# Substitutions in a nanobody designed against a Bacillaceae minor capsid protein

The target was a minor capsid protein from Bacillaceae, or possibly one domain of it.

Target sequence: MVSIIDLVNYMKQEQVGGTIFPLSFPVNSPDACSTVNFVSGTPTRGGVGKVYLQVMTRDVHPAKAEKSSNDIRSFLEKRTDFLLSDIQVIMVECQNFAPLYLGTDENNRHLFTLNYTLTMGV

Starting nanobody, numbered sequentially along the chain: QVQLQESGGGLVQPGGSLRLSCAASGFISINAVESWVRQAPGEGREWVSSIYVLGDLKYYADSVKGRFTIARDNVKNTLYLLMDSLKSDDTAVYYCAREDVITQLVSWGQGTQVTVSS

In silico complex, binder last:
């Protein structure tokens, strides 16, 4: 099964876009950081499946949060034919034309999101 | 809810070491991130380190990398912070926190004082 932990480790290994946490932002975590989360998918048995990935970026400066979102996109769109949890990632497709602005959190930090479809092979 | 209690703080000389503990009781799920957060006199809270209980994924603030180690004993439901090469700038009240990643409910401990002084 594909693991969000394995994605985080892969992205950390490749030094992508600062600090990336799985799932949610830890309390008092750095103002500028990102999360990755598998939000849904269509896993198939013995075949090709799809996993939907949400990447959320945060910064006190909205332009920096937006830039971080685009930097992560540049990484993900450049990666093909790699292994995640011993499963082949055939293709990563970004579902958005541009980072979607979500407003601010309770500490006035700006949030952007991009959503991806990962096509996985068995 | 989860109740958290820190211990292990104290006075130590620069270059010294301490181990902080955070014992958790009550309902404890594996869907959590546990953190150490510190607050020096007259300062805001500063994130120190986090561990995701599921998957044993660890994070450190740049100011403590290479000196501090976060660890968890899953049997005892106890979070640790192993602090080496302590500096005067590490003087603070250290809080543990546990956040349920599904409900986003956060529990905090009461804090333990660490003082690094020559």
């Amino acid at each position: 099964m594909v693991s969000i932990i394995d994605l985080v480790n892969y992205m950390k290994q490749e030094q992508v876009g600062g600090t990336i946490f799985p799932l949610s932002f830890p309390v008092n975590s750095p103002d500028a950081c990102s999360t990755v989360n598998f939000v849904s998918g269509t896993p198939t048995r013995g075949g090709v499946g799809k996993v939907y990935l949400q990447v959320m970026t945060r910064d006190v400066h909205p332009a920096k949060a937006e830039k971080s979102s685009n930097d992560i996109r540049s990484f993900l769109e450049k990666r093909t034919d790699f292994l995640l949890s011993d499963i082949q990632v055939i293709m990563v497709e970004c579902q958005n034309f541009a980072p979607l602005y979500l407003g601010t959190d309770e500490n006035n930090r700006h949030l952007f999101t991009l959503n991806y479809t990962l096509t996985m092979g068995v | 809810q989860v109740q958290l209690q820190e211990s292990g703080g104290g006075l130590v000389q620069p270059g010294g070491s301490l181990r902080l503990s955070c014992a958790a009781s009550g309902f404890i799920s594996i869907n959590a991130v546990e953190s150490w957060v510190r607050q020096a006199p007259g300062e805001g809270r500063e994130w120190v380190s986090s561990i995701y209980v599921l998957g044993d994924l660890k994070y450190y603030a740049d100011s403590v990398k290479g000196r501090f180690t976060i660890a968890r004993d899953n049997v005892k439901n106890t979070l640790y912070l192993l602090m080496d090469s302590l500096k005067s700038d590490d003087t603070a009240v250290y809080y543990c926190a546990r956040e349920d990643v599904i409900t986003q409910l956060v529990s905090w401990g009461q804090g333990t004082q660490v003082t690094v002084s020559s």

All structures and outcomes below were predicted rather than measured, and real binding may differ.

(1) The first candidate combined G55->F, L57->M and Y59->L in CDR2, and was inferior to the starting sequence by the score. Binder Y59 had lain against target T19, I20, F21 and P22 and hydrogen-bonded to the I20 backbone. L57 had touched target V8 and P22, while G55 only grazed target I5. The candidate could not be placed reliably, perhaps because leucine lacks tyrosine's ring and hydroxyl, although no substitution was isolated.

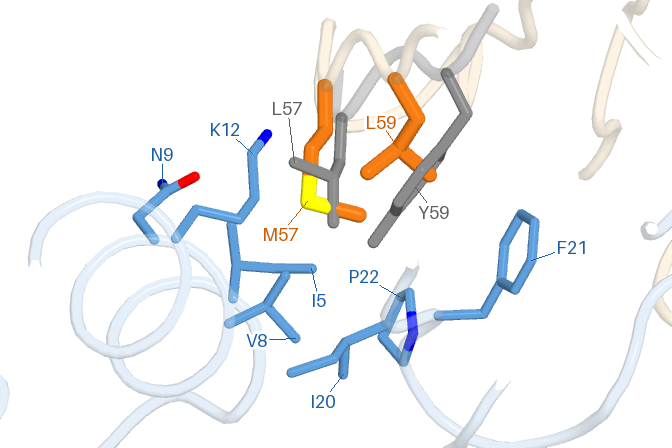
Binder Y59->L and L57->M beside target V8, I20, F21 and P22, with old side chains in gray, new ones in orange and target residues in blue. These views use one predicted model apiece and draw its polar contacts as dashes; the text follows the consensus of the predictions, so the two can differ.

(2) With G55->Y in CDR2 and E99->G and V101->I in CDR3, predicted binding was improved. The new Y55 rested on target I5 and L23, hydrophobic side chains well suited to an aromatic ring. Binder I101 met target L23 as valine had, and G99 gave up glutamate's faint contact with target S24 through V27. Elsewhere, Y59 gained target K12 and L57 lost target V8. The added ring plausibly helped, but the contributions were not separable. All three substitutions were carried forward into the parent sequence, the best design so far.

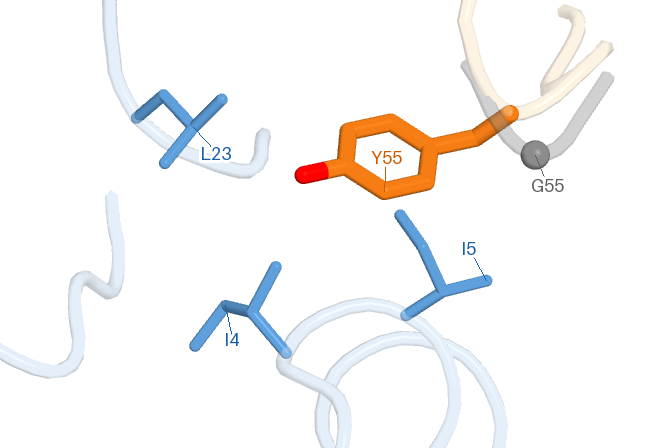
Binder G55->Y beside target I4, I5 and L23.

(3) Pairing I30->S in CDR1 with G99->L in CDR3 greatly reduced predicted binding. Neither replaced residue had made a lasting contact with the target, and the candidate's placement was uncertain, so contacts did not explain the loss. Leucine may have suited the nearby polar target backbone poorly, or serine may have altered the shape of CDR1.

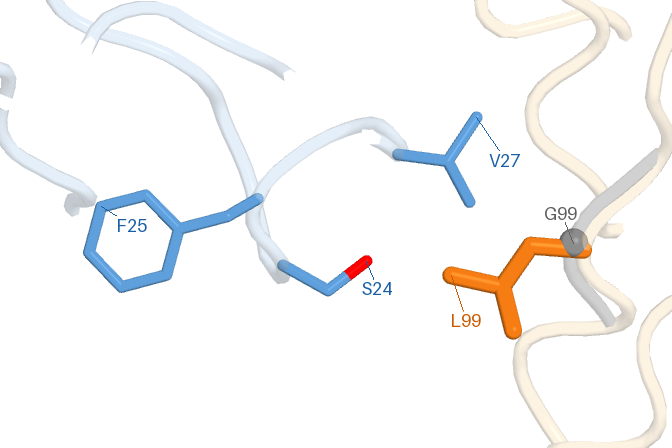
Binder G99->L, overlaid on the parent's pose, near target S24, F25 and V27.

(4) The candidate carrying Y52->R and Y55->F in CDR2 and V106->I in CDR3 was far inferior by the score. In the parent sequence, Y52 had nestled against target F21, P22 and P26 and hydrogen-bonded to the backbone of P22 and S24. Binder Y55 had covered target I5 and L23, and V106 had touched target V27. No dependable complex emerged. Exchanging a ring for flexible, charged arginine was the most drastic change, though not necessarily the only harmful one.

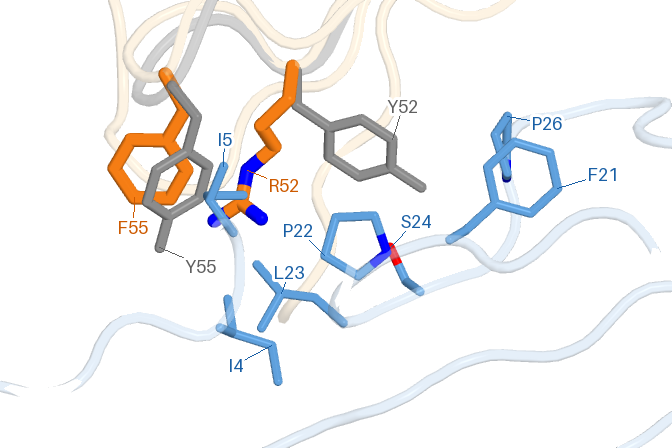
Binder Y52->R and Y55->F, overlaid on the parent's pose, with target I5, F21, P22, L23 and S24.

(5) On its own, Y59->F in CDR2 sharply reduced predicted binding. Phenylalanine retained the ring that had lain against target K12 and T19 through P22, yet the binder no longer had a well-defined position. Since only the hydroxyl was removed, the likeliest explanation was loss of the hydrogen bond to the backbone of target I20. An aromatic ring alone appeared insufficient here.

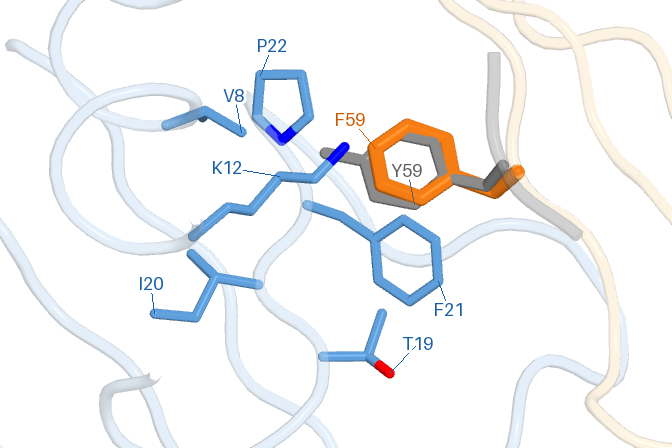
Binder Y59->F with target K12, T19, I20, F21 and P22.

(6) Together, K58->L and Y59->N in CDR2 and I101->V in CDR3 gave a candidate inferior by the score. Binder K58 had only brushed target K12, and valine at 101 had already reached target L23 in the starting design. Suspicion therefore fell on asparagine, which can form hydrogen bonds but lacks tyrosine's reach and broad face. The modelled complex was too uncertain to confirm this, or to explain why the loss was milder than with Y59->F.

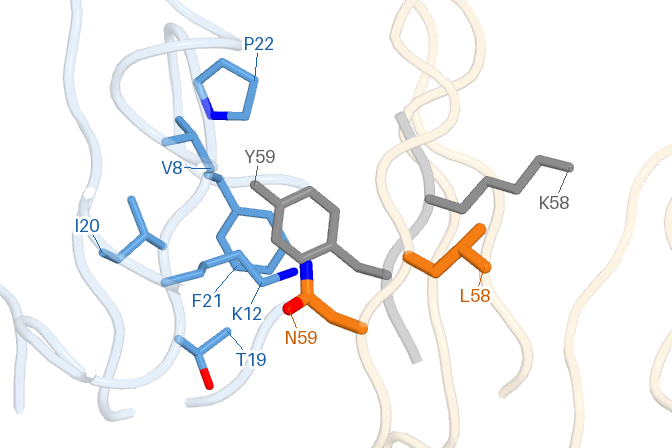
Binder Y59->N and K58->L near target K12 and T19 through P22.

(7) After I28->T in CDR1 and L54->K in CDR2, predicted binding was essentially unchanged. Neither position engaged the target consistently, before or after substitution. This probably explained why a polar and a charged side chain could replace two hydrophobic ones at little cost. The parent sequence was retained without either substitution.

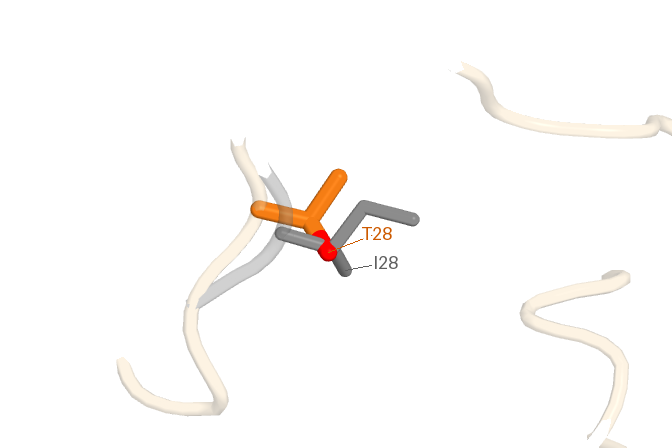
Binder I28->T, with no target residue close enough to be drawn.

(8) The CDR2 substitutions Y52->Q and Y55->D left the candidate markedly inferior by the score. They removed one ring from target F21, P22 and P26 and another from target I5 and L23, and no reliable binding mode remained. Both patches are largely nonpolar and would offer little compensation for stripping water from an amide or a carboxylate, so either substitution could have contributed.

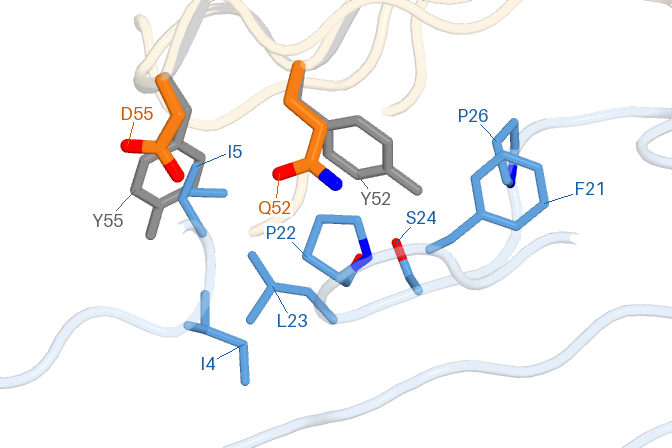
Binder Y52->Q and Y55->D, overlaid on the parent's pose, near target I5, F21, P22, L23 and P26.

(9) When S50->M, L57->E and Y59->L were introduced into CDR2, predicted binding was strongly reduced. The small binder S50 had sat against target P26, L57 against target P22, and Y59 along target T19 through P22. New contacts could not be assigned with confidence. Crowding by methionine, a charge beside proline and loss of the hydrogen bond to target I20 were all plausible causes.

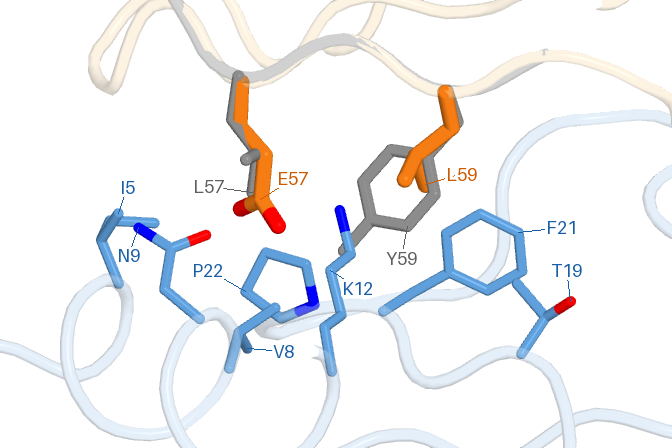
Binder Y59->L and L57->E, overlaid on the parent's pose, with target V8, K12, T19, F21 and P22.

(10) A candidate with Y52->M, K58->Q and Y59->I, all in CDR2, proved far inferior by the score. Binder K58 had been marginal to the interface, whereas both tyrosines had contacted target F21 and P22 and bonded to the neighbouring backbone. Methionine and isoleucine preserve hydrophobic character, but their side chains cannot donate hydrogen bonds. That may have been why the binder found no settled orientation.

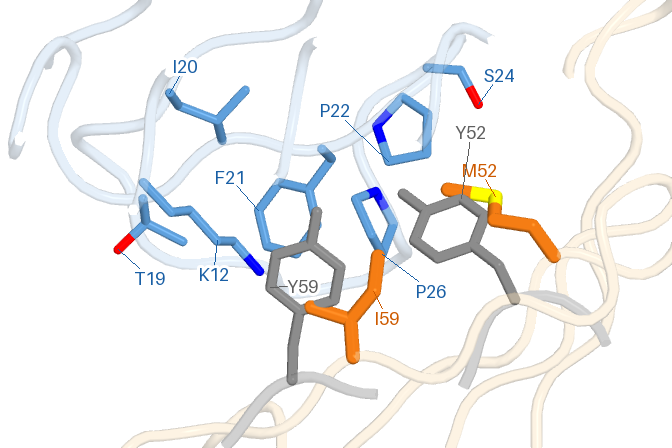
Binder Y59->I and Y52->M beside target I20, F21, P22, S24 and P26.

(11) Replacing three CDR2 tyrosines through Y52->M, Y55->M and Y59->M greatly reduced predicted binding. Between them, the rings had covered target I5, K12 and much of the segment from T19 to P26. With methionines there, the complex was poorly defined. The result suggested that flexible nonpolar bulk could not stand in for flat, hydroxyl-bearing rings, without showing which position mattered most.

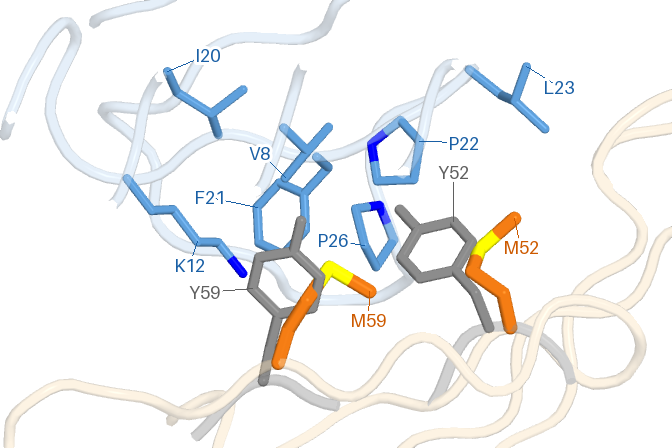
Binder Y59->M and Y52->M near target K12, I20, F21, P22 and P26.

(12) With Y55->E in CDR2 and I101->E in CDR3, the candidate was inferior by the score, and by a wide margin. Both original residues had leaned on target L23, and Y55 also on target I5. Placing two negative charges around this hydrophobic patch was probably unfavorable, and the glutamates may also have repelled each other. No trustworthy arrangement was obtained in which to examine either possibility.

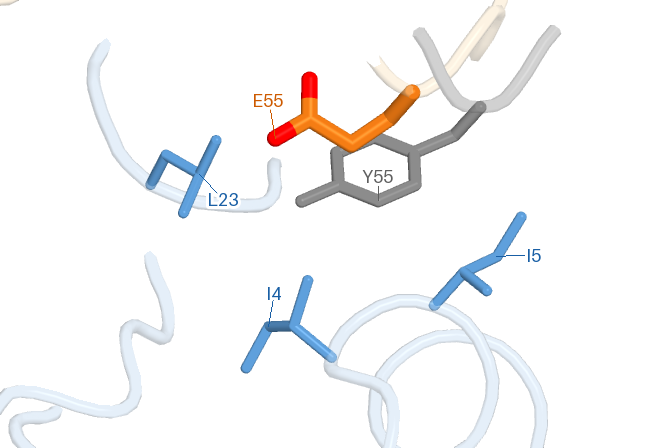
Binder Y55->E beside target I4, I5 and L23.

(13) The single CDR2 substitution Y55->F reduced predicted binding. Phenylalanine still lay against target I5 and L23, but binder Y52 lost its hydrogen bond to the backbone of target P22, and binder Y59 lost contact with target K12. No hydrogen bond to the target had been seen for Y55 itself. Its hydroxyl may therefore have acted indirectly, by helping to position the rest of CDR2.

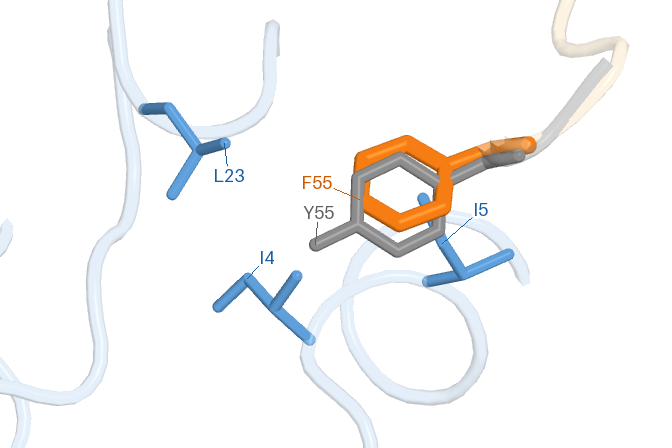
Binder Y55->F with target I4, I5 and L23.

(14) Combining Y55->R with Y59->F in CDR2 produced a candidate far inferior by the score. Arginine brought a charge to the position facing target I5 and L23, while phenylalanine lacked the hydroxyl thought to bond to target I20. The binder's placement was unreliable. Because Y59->F alone had already caused a large loss, the effect of arginine could not be judged.

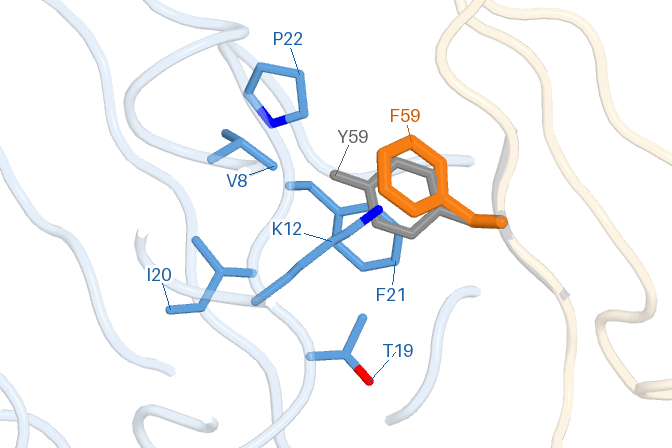
Binder Y59->F, overlaid on the parent's pose, near target K12 and T19 through P22.

(15) With V33->Y in CDR1 as the only substitution, predicted binding was severely reduced. The compact valine had rested against target P26, which binder S50 and Y52 also touched. Tyrosine was probably too large for this shared space, although the resulting complex was too uncertain to demonstrate a clash.

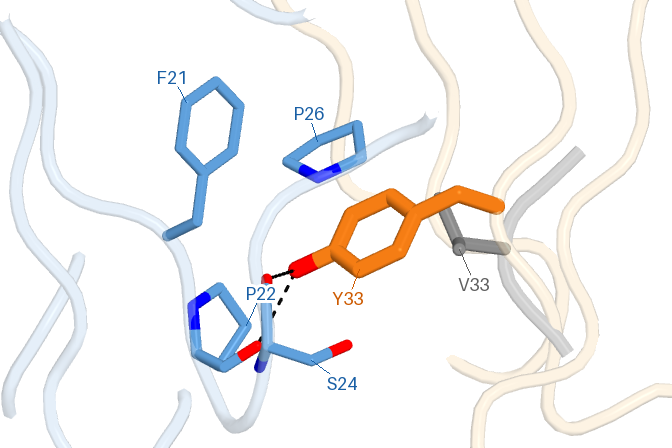
Binder V33->Y beside target F21, P22, S24 and P26.

(16) The candidate bearing I28->T and V33->D in CDR1 and L57->A in CDR2 was greatly inferior by the score. It adopted no convincing position on the target. Since I28->T had been tolerated in candidate 7, the other substitutions were likelier causes. Aspartate introduced a charge where valine had met the nonpolar ring of target P26, and alanine shortened the side chain that had reached target P22.

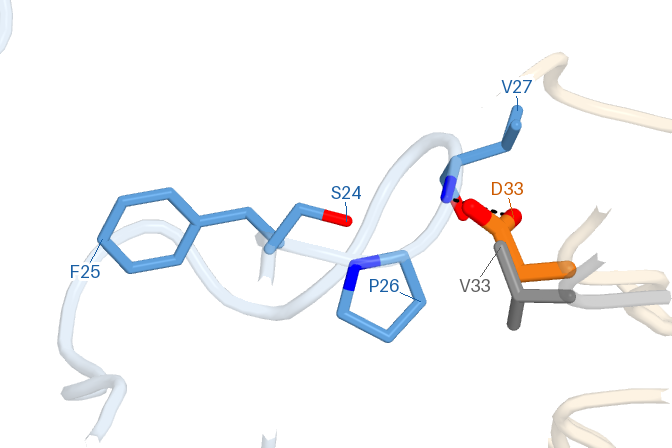
Binder V33->D near target S24, F25, P26 and V27.

(17) Following S50->V and Y52->N in CDR2, predicted binding was much reduced. Both parent residues had touched target P26, and Y52 had also bonded to the backbone of target P22 and S24. Asparagine was probably too short to reproduce those interactions, while branched valine may have crowded the proline. Their effects were not separated, and the new contacts remained unresolved.

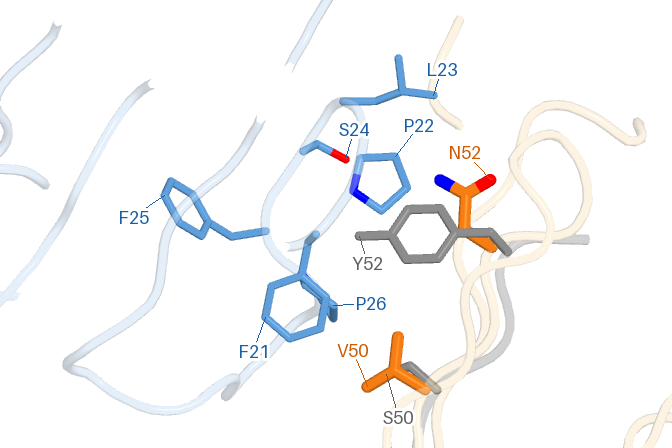
Binder Y52->N and S50->V, overlaid on the parent's pose, with target F21 through P26.

(18) The CDR2 pair L54->A and L57->F made the candidate superior by the score. Whereas binder L57 had touched target P22, F57 lay against I5, V8 and N9 on a target helix, a surface that a broad ring could cover well. Position 54 still made no persistent contact, and Y59 lost its contact with target K12. Phenylalanine was thus the more probable source of the gain, though it was not tested alone. Both substitutions entered the parent sequence.

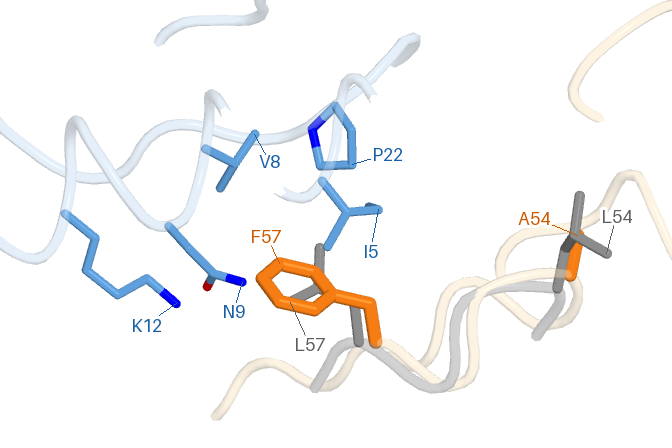
Binder L57->F and L54->A with target I5, V8, N9, K12 and P22.

(19) Introducing G99->Q in CDR3 greatly improved predicted binding. Where glycine had made no lasting contact, glutamine hydrogen-bonded to the backbone of target F25 and V27, and binder Q104 gained a hydrogen bond to target S24. An amide can both donate and accept hydrogen bonds, which probably suited the exposed backbone of this loop. By comparison, the original glutamate's charged side chain could only accept them, and that of leucine in candidate 3 could do neither. The substitution was kept.

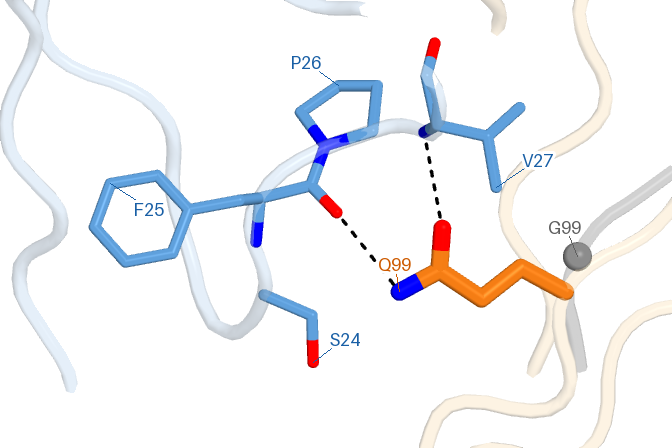
Binder G99->Q beside target S24, F25, P26 and V27.

Candidate 19 was the best design overall, far superior to the start by the score and with a confidently predicted interface. Its net substitutions were L54->A, G55->Y, L57->F, E99->Q and V101->I.

Final sequence: QVQLQESGGGLVQPGGSLRLSCAASGFISINAVESWVRQAPGEGREWVSSIYVAYDFKYYADSVKGRFTIARDNVKNTLYLLMDSLKSDDTAVYYCARQDIITQLVSWGQGTQVTVSS

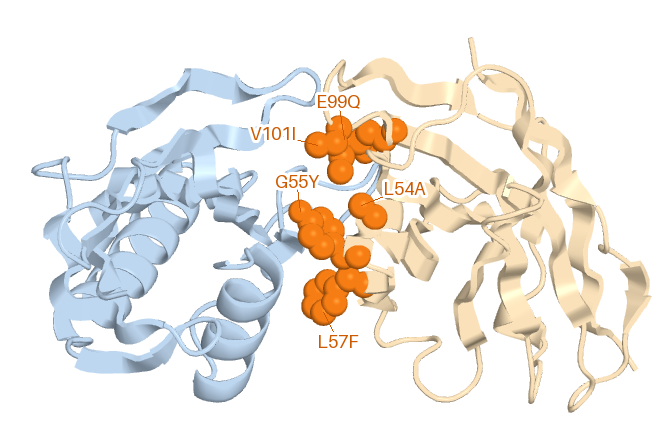
The whole final complex, with the target in pale blue, the binder in pale orange and side chains that differ from the start as orange spheres.

Taken together, the predictions favored a binder that covered the nonpolar side chains of target T19 through P30 while hydrogen-bonding to that segment's backbone. Binder Y52 and Y59 did both around target F21 and P22, and glutamine at binder position 99 extended the backbone bonding to target F25 and V27. Single substitutions supported tyrosine at 59 and glutamine at 99, whereas the case for Y52 rested on its contacts and on combined substitutions. Against the target helix, aromatic residues were favored, with tyrosine preferred to phenylalanine at binder position 55 and phenylalanine probably preferred to leucine at 57.

Around this core, the final model placed the small binder residues V33 and S50 against target P26, hydrophobic I101 against target L23, and polar Q104 at target S24. Binder V106 and framework W108 met target V27, while framework V37 touched target N28 and framework W47 covered target F21 and N28 through P30. These framework positions were never varied. The predictions argued against removing the CDR2 tyrosines or the hydroxyls at 55 and 59, and against a bulky ring at 33. Less directly, they also disfavored charged side chains facing target I5, P22, L23 and P26.